Changing a nanobody against a carboxypeptidase regulatory-like domain

The target is a carboxypeptidase regulatory-like domain-containing protein from Isosphaeraceae.

Target sequence: MILDRRAAMLAALLLPFAGSGCGGVPEAAAKLSTTVPVQGKVTYKGKPLTHGTVVFEPDAGREAHGEIGPDGGYTLSTFKAGDGAVAGKHRISISGLNKKDLPLKYHAPSSSAIEFEVGADKSDYPIDLK

Starting nanobody, numbered sequentially along the chain: QVQLQESGGGLVQAGGSLRLSCAASGSTIKFSGSDWDRQAPGKQRELVATISSFGKTTYADSVKGRFTISRDNAKNTVYLQMNSLKPEDTAVYYCNAASYSRAGGPIDYWGQGTQVTVSS

Predicted structure:
């Protein structure tokens, strides 16, 4: 054998598609498997909000957002529409409203004083702003 | 049309540092949250660091104290400063960012990745 297997061993550069056959969004298929559905309704002083965005900021991982519909309903999305939020503790805030419609304390997770524990056993998270 | 582009990867000796950048080409989209992931050969992709729309950062335990995620909102660019690099940090590093619109909901943007190789 004039040529040995050393050059063939260096051809192990074919690892590029090993286990990654999906050409779509490879961003952590494990991350998508860790999100759980989250929905609810947002009320302020007993009345549904009709627009704005709910934000769930977790202690670890990617934050989730959901648009508030005309009935106050929202559904969270993190990586794709409707996939929910990562499990764990979240701080909640509402964006996209001015202070005339919603006090500024609710506009940031650090001041809203609203927390939920997100888990697989529960998908409904009503938000009652005082 | 918007594409995230990672840069700053390469070959480095153990103990060294690299700074990765992730920027959107040809766009003024404001990102609400951003992540760095990595994937080593034969392993599942793992989350390395996150930065929220309000600037909260989180890190995988394996990189805490060595890596720092940051964002320059004026440049719409996310960075990963990697210090005290180890051979086990060898991976393709991916950035990801999200934008939200009222009509369309979340739009996720992905880079193609940049190779980081740490030699012993």
């Amino acid at each position: 054998m004039i040529l040995d297997r050393r050059a063939a061993m260096l051809a192990a550069l074919l690892l590029p598609f090993a286990g990654s056959g999906c050409g779509g969004v490879p961003e952590a298929a494990a991350k998508l498997s860790t999100t759980v559905p989250v929905q609810g309704k947002v009320t302020y002083k007993g009345k549904p909000l009709t627009h704005g965005t709910v934000v769930f900021e977790p202690d670890a991982g990617r934050e989730a957002h959901g648009e508030i519909g005309p009935d106050g309903g929202y559904t969270l999305s993190t990586f794709k529409a409707g996939d929910g939020a990562v499990a764990g503790k979240h701080r909640i805030s509402i964006s996209g409203l001015n202070k005339k419609d919603l006090p500024l304390k609710y506009h940031a997770p650090s001041s809203s004083a609203i927390e939920f524990e997100v888990g697989a056993d529960k998908s409904d998270y009503p938000i009652d702003l005082k | 049309q918007v594409q995230l582009q990672e840069s700053g990867g390469g070959l480095v000796q153990a103990g060294g540092s690299l700074r990765l950048s992730c920027a959107a080409s040809g766009s003024t989209i404001k990102f609400s949250g951003s992540d760095w992931d990595r994937q080593a050969p034969g392993k599942q992709r793992e989350l390395v660091a996150t930065i929220s729309s309000f600037g909260k950062t989180t890190y995988a335990d394996s990189v805490k104290g060595r890596f720092t995620i940051s964002r320059d909102n004026a440049k719409n660019t996310v960075y990963l400063q990697m210090n005290s690099l180890k051979p086990e940090d060898t991976a393709v590093y991916y950035c990801n960012a999200a934008s939200y619109s009222r009509a369309g909901g979340p739009i996720d943007y992905w880079g193609q990745g940049t190779q980081v190789t740490v030699s012993s």

Every structure and outcome here is computed rather than measured, so each statement about binding is a prediction drawn from a modeled interface.

Trial 1 makes the change K56->Y in the binder's CDR2 and is predicted to impair binding. The lysine lies against target E57 and D59, though it is also near the positive target R91. Tyrosine would relieve that repulsion, yet the model can no longer place the binder reliably. The attraction to the acidic residues may matter more than the nearby arginine. K56 stays.

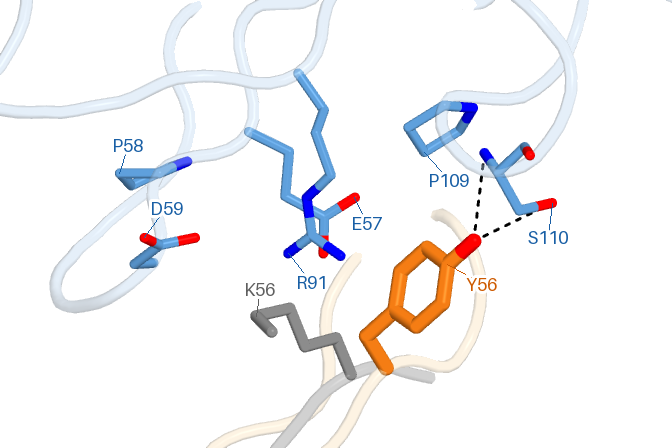
The K56->Y change near target E57, D59 and R91, with the old side chain in gray, the new one in orange and target residues in blue. Throughout, dashed lines are the polar contacts of just the one model drawn; the description keeps to bonds found in a majority of the models.

Trial 2 combines F54->L in CDR2 with A97->I and R102->D in CDR3, and the variant is less likely to bind, by the model. In the parent sequence, F54 rests on target A108 and P109, R102 meets target E67, and A97 has no lasting contact. The variant has no dependable docking. Leucine offers less surface than a ring, and aspartate could repel E67, but their effects cannot be separated.

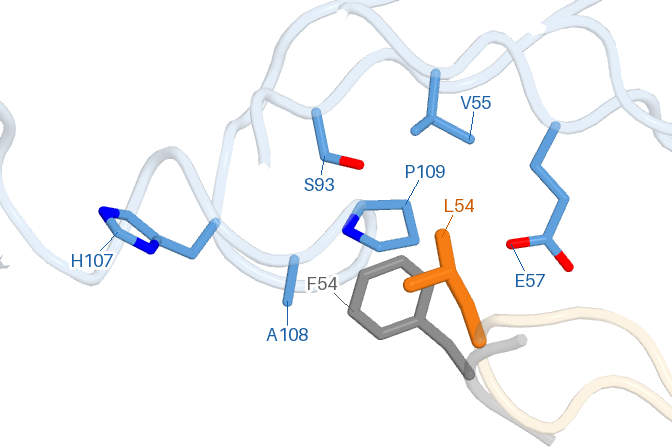
The F54->L change beside target V55, A108 and P109.

In trial 3, F54->T comes with Y100->F and S101->G in CDR3, a set expected to reduce affinity greatly. It removes the ring that covers target A108 and P109 and takes the hydroxyl from the tyrosine beside target H65. Binder S101 has no steady partner, although glycine there could loosen the loop. The new complex is too uncertain to show which loss matters, and the parent sequence stands.

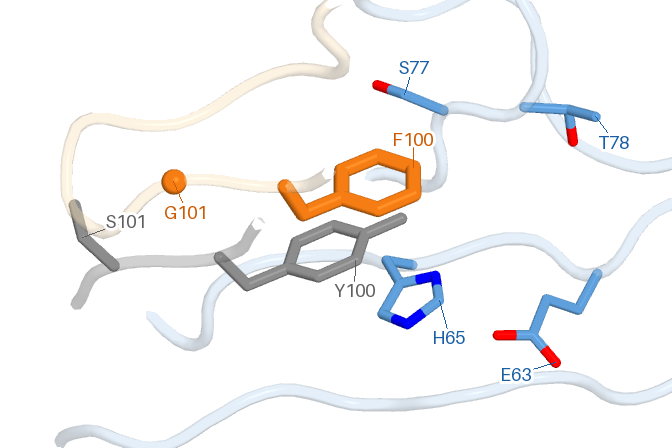
The Y100->F and S101->G changes near target E63, H65, S77 and T78.

Trial 4 brings G33->K in CDR1 together with S52->K and K56->R in CDR2, and is predicted to impair binding severely. Beforehand, binder G33 grazes target E63, binder S52 hydrogen-bonds to target E57, and binder K56 lies along E57 and D59. Afterward, no convincing arrangement emerges. Positive charge might seem suited to this acidic patch, but long side chains may not fit where glycine and serine sat. None is kept.

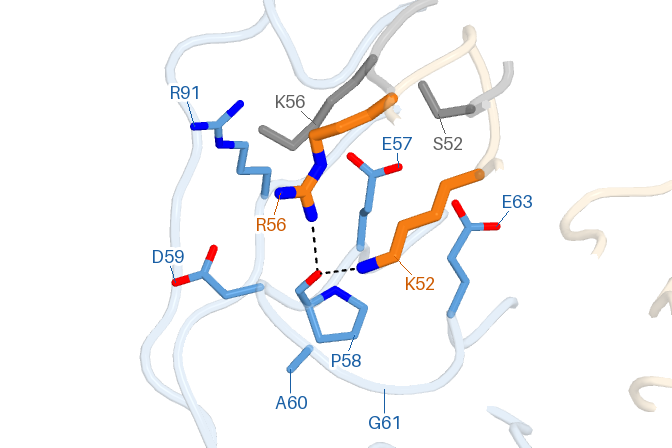
The K56->R and S52->K changes among target E57, D59 and E63.

Trial 5, T58->S in CDR2, is predicted to improve binding. Serine touches target A60 just as threonine does, while the binder shifts and its D35 loses a salt bridge to target K31. Removing a methyl group may let CDR2 settle more comfortably, though the contacts do not clearly explain the gain. This variant becomes the parent sequence.

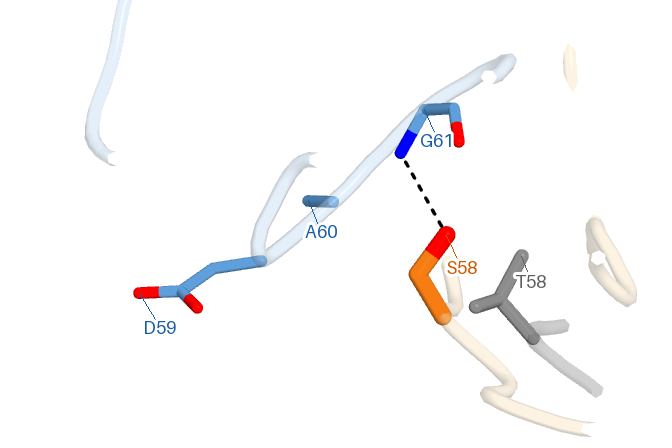
The T58->S change next to target D59, A60 and G61.

Trial 6 introduces G33->V in CDR1 with A103->G and G105->L in CDR3, and is expected to enhance affinity. None of these positions has a steady contact in the parent sequence. Now V33 leans on target R62, L105 meets target A81, and G103 skims target E67. As the binder shifts, its Y100 and R102 leave E67, and Y100 hydrogen-bonds to the backbone of target T78. Added nonpolar contact is a plausible cause, but no single change can take the credit. All three are carried forward.

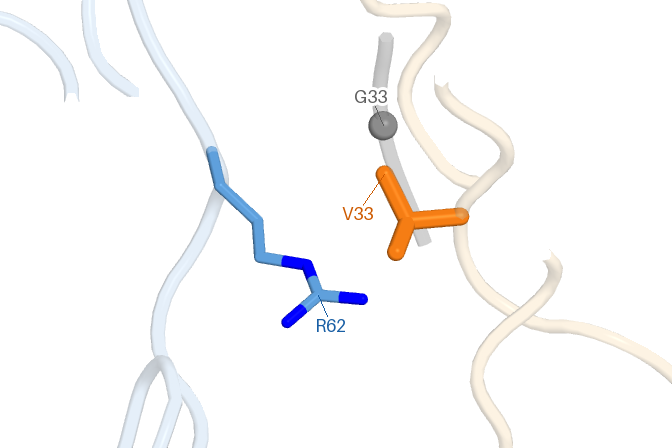
The G33->V change beside target R62.

With S52->W, S58->D and Y59->K, all in CDR2, the trial 7 variant is far less likely to bind, by the model. In the parent sequence, S52 hydrogen-bonds to target E57, S58 touches target A60 and bonds to the backbone of target G61, and Y59 brushes target L32. The variant cannot be placed with confidence. Tryptophan may be too bulky, and aspartate brings negative charge toward an already acidic stretch. The set is dropped.

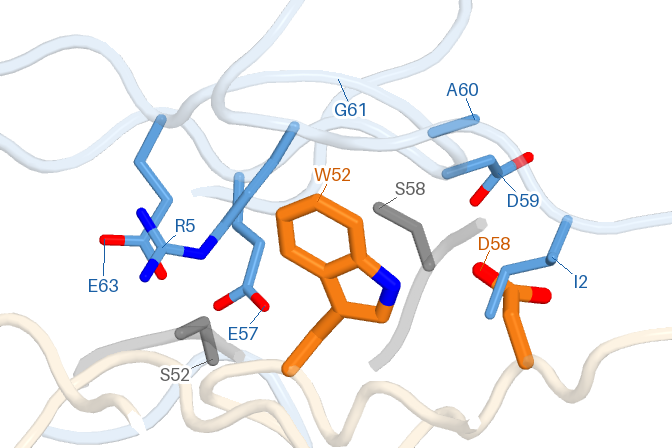
The S52->W and S58->D changes near target E57, D59, A60 and G61.

Trial 8 makes S52->N alone and is expected to reduce affinity. Asparagine still hydrogen-bonds to target E57 but loses serine's close fit against it. Binder F54 also trades target A108 for V55. New contacts from binder Q44 to target P26 and from binder K56 to the backbone of target P58 do not make up the difference. The larger amide probably disturbs the seating of CDR2, and serine remains.

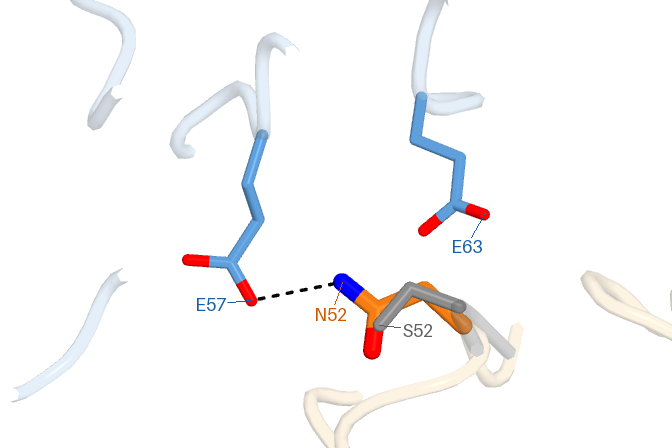
The S52->N change with target E57 and E63.

Trial 9 joins S32->G in CDR1, S52->T in CDR2 and G103->E in CDR3, leaving predicted binding about the same. Threonine preserves both the hydrogen bond and the close fit with target E57, which suggests that a small hydroxyl side chain suits this spot. Binder position 32 loses faint contacts with target E63 and H65, and the new glutamate sits near the like-charged target E67. A shift also costs contacts with target L32, S77 and T78. It is unclear why these losses matter so little. The parent sequence is retained.

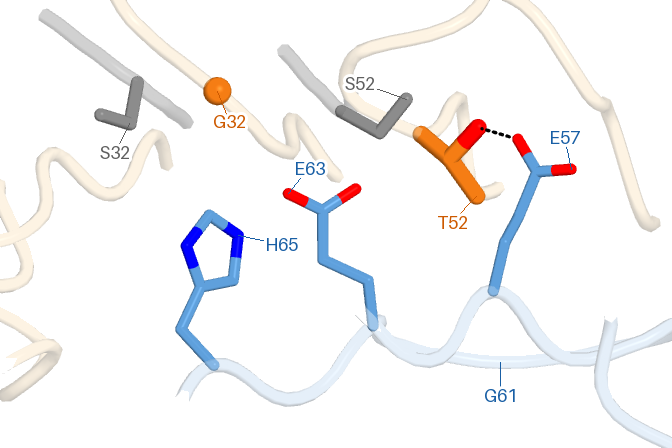
The S52->T and S32->G changes near target E57, E63 and H65.

In trial 10, F54->R is predicted to impair binding sharply. Arginine still reaches target A108 and P109, but the binder shifts, its S52 fits less closely against target E57, and its G103 gains a backbone hydrogen bond to target E67. A flexible, charged side chain is probably a poor substitute for a ring on this nonpolar patch, even when it touches the same residues. F54 stays.

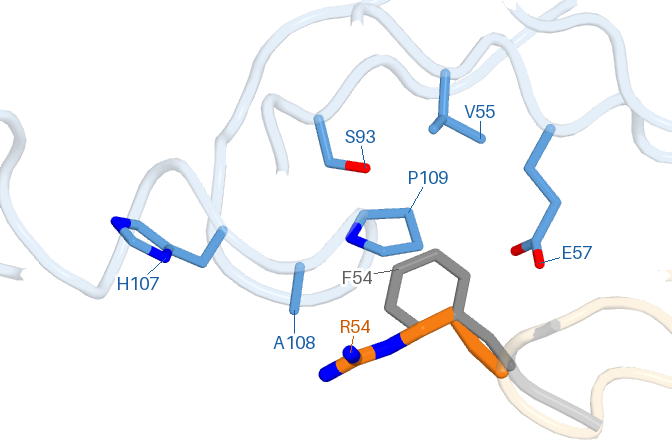
The F54->R change beside target V55, E57, A108 and P109.

Trial 11 combines D35->N in CDR1, S52->V in CDR2 and D108->N in CDR3, and lower affinity is expected. Both aspartates form salt bridges with target R62 in the parent sequence. In the variant, which docks differently, N35 only grazes R62 and N108 only grazes target H65. Valine lies against target E57 without the hydrogen bond. Any of these polar losses could contribute, and the changes are set aside.

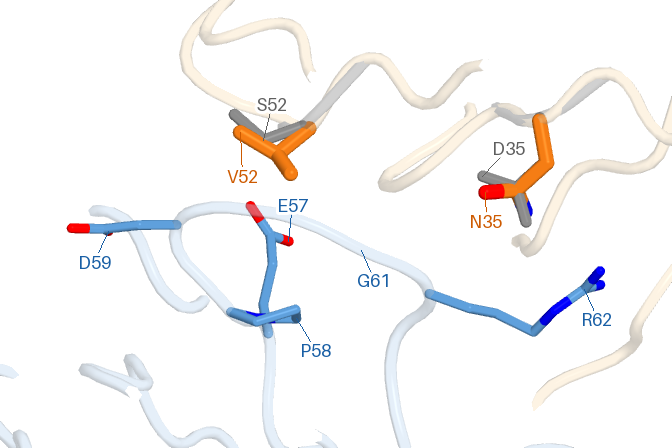
The S52->V and D35->N changes near target E57 and R62, with the old binder laid onto the new pose.

Trial 12, S53->N in CDR2, makes the nanobody less likely to bind, by the model. Serine holds target E63 through both its backbone and its hydroxyl. With asparagine, the binder shifts and only the backbone bond survives, so the short hydroxyl seems better placed to meet the carboxylate. S53 is kept.

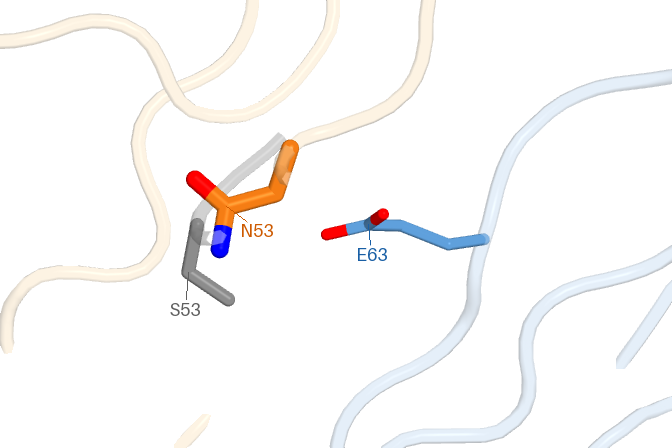
The S53->N change beside target E63.

Trial 13 makes F54->P and is expected to reduce affinity by a wide margin. The aromatic contact with target A108 and P109 is removed, and the model finds no trustworthy placement. Proline has little reach and restricts the backbone, so it may also distort the neighboring binder residues S52 and S53. It is not adopted.

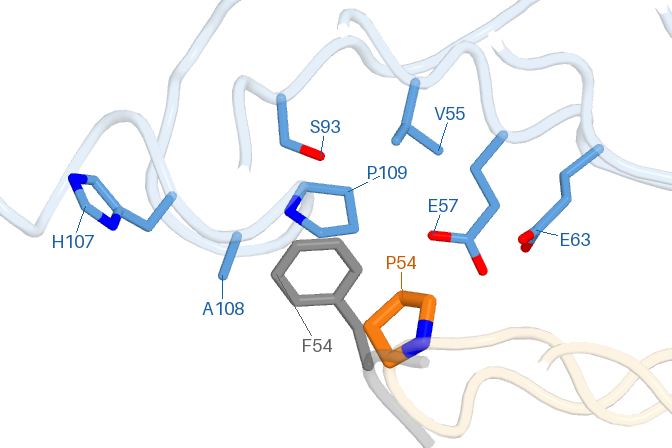
The F54->P change near target E57, E63, A108 and P109.

Trial 14 takes D35->N on its own, and the change is predicted to impair binding. Asparagine lies against target R62 but cannot form the salt bridge, and the binder adopts a different orientation. Because the two side chains are nearly the same size, charge is the likely reason. The same loss could account for much of trial 11. D35 remains.

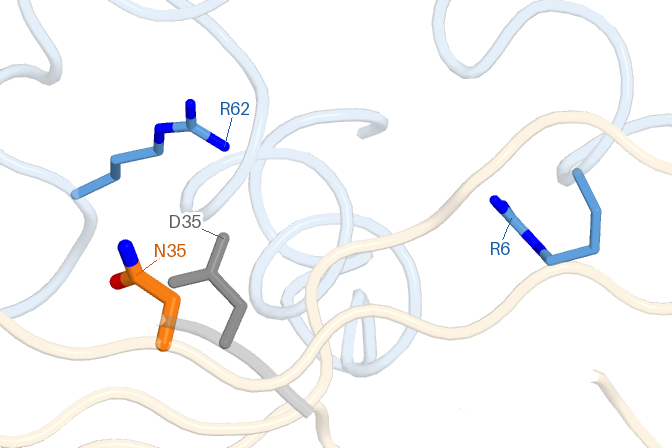
The D35->N change with target R6 and R62.

Under S53->D in trial 15, binding is less likely, by the model. As with asparagine, the binder shifts and keeps its backbone bond to target E63 while losing the side-chain bond. Charge repulsion may add to the cost, but the missing hydroxyl is the explanation that fits both replacements. The parent sequence is unchanged.

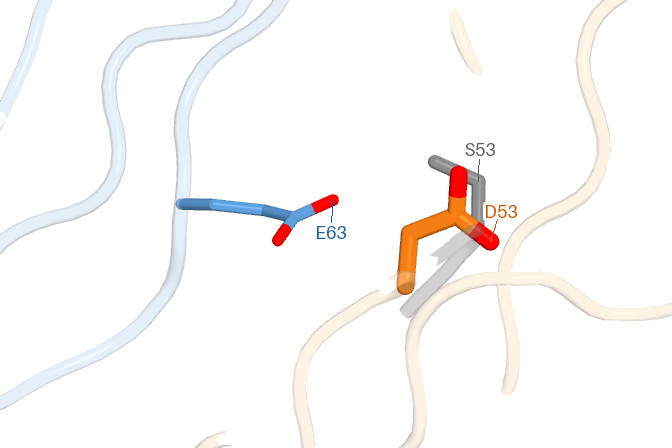
The S53->D change beside target E63.

Trial 16 groups F54->W and K56->Y in CDR2 with N96->D in CDR3, and a large drop in affinity is predicted. Tryptophan keeps target A108 and P109 and adds H107. Tyrosine keeps target E57 but exchanges D59 for P109, and binder position 96 loses its faint touch on target R62. In the shifted complex, binder G103 gains a backbone bond to target E67, binder L47 leaves target L32, and binder S52 loosens against E57. The larger rings may displace their neighbors, although no change is isolated here. All are discarded.

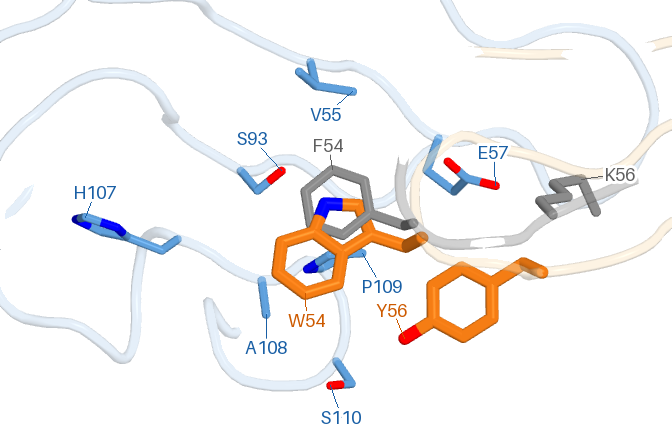
The F54->W and K56->Y changes near target E57, H107, A108 and P109.

Trial 17, D108->G in CDR3, is predicted to improve binding. The salt bridge from this position to target R62 disappears, and glycine makes no steady contact. The binder shifts, however, bringing its D35 snugly against R62, its S52 against target E63 and its Y100 against target T53, while contacts with target T78, F79 and A81 are lost. Glycine may free CDR3 to allow a better overall fit, with D35 still pairing with the arginine. The change is kept.

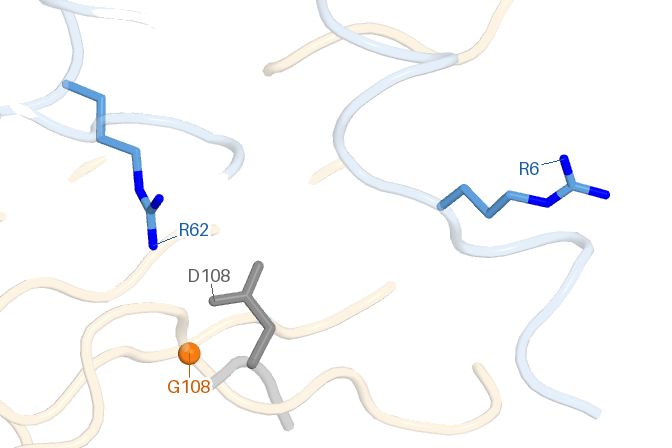
The D108->G change with target R6 and R62.

The best design overall carries G33->V, T58->S, A103->G, G105->L and D108->G. By the model, it is far more likely to bind than the starting nanobody, and its interface is predicted with confidence.

Final sequence: QVQLQESGGGLVQAGGSLRLSCAASGSTIKFSVSDWDRQAPGKQRELVATISSFGKTSYADSVKGRFTISRDNAKNTVYLQMNSLKPEDTAVYYCNAASYSRGGLPIGYWGQGTQVTVSS

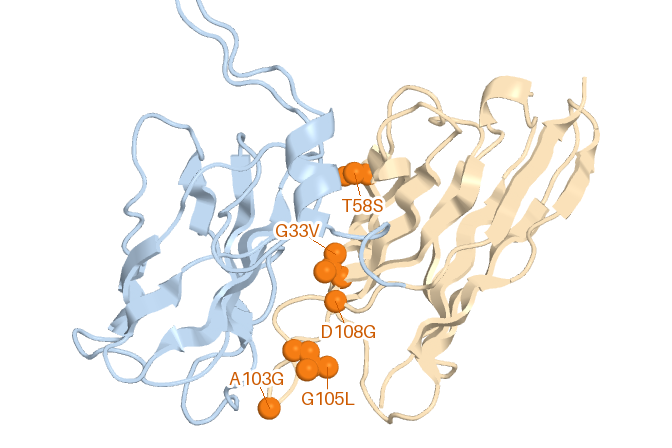
The whole final complex, with the target in pale blue, the binder in pale orange and side chains that differ from the start as orange spheres.

Against this target, the predictions favor a binder that fits closely along the stretch from E57 to E63. In CDR2, that means small hydroxyl side chains: serine, or perhaps threonine, at 52 for target E57, serine at 53 for target E63, and serine at 58 beside target A60 and G61. They also favor phenylalanine at 54 on target A108 and P109, and lysine at 56 along target E57 and D59. Target R62 is best met by a negative charge at binder position 35. Binder V33 lies against target R62 and E63, and binder Y100 spans target T53, V55, E63 and H65, though neither position is tested alone.

The predictions disfavor bulk at 52, loss of the hydroxyl at 53, arginine or proline at 54, tyrosine at 56 and a neutral amide at 35. At 108 they prefer glycine to a salt-bridging aspartate, so a contact appears worth keeping only when it suits the fit of the whole interface.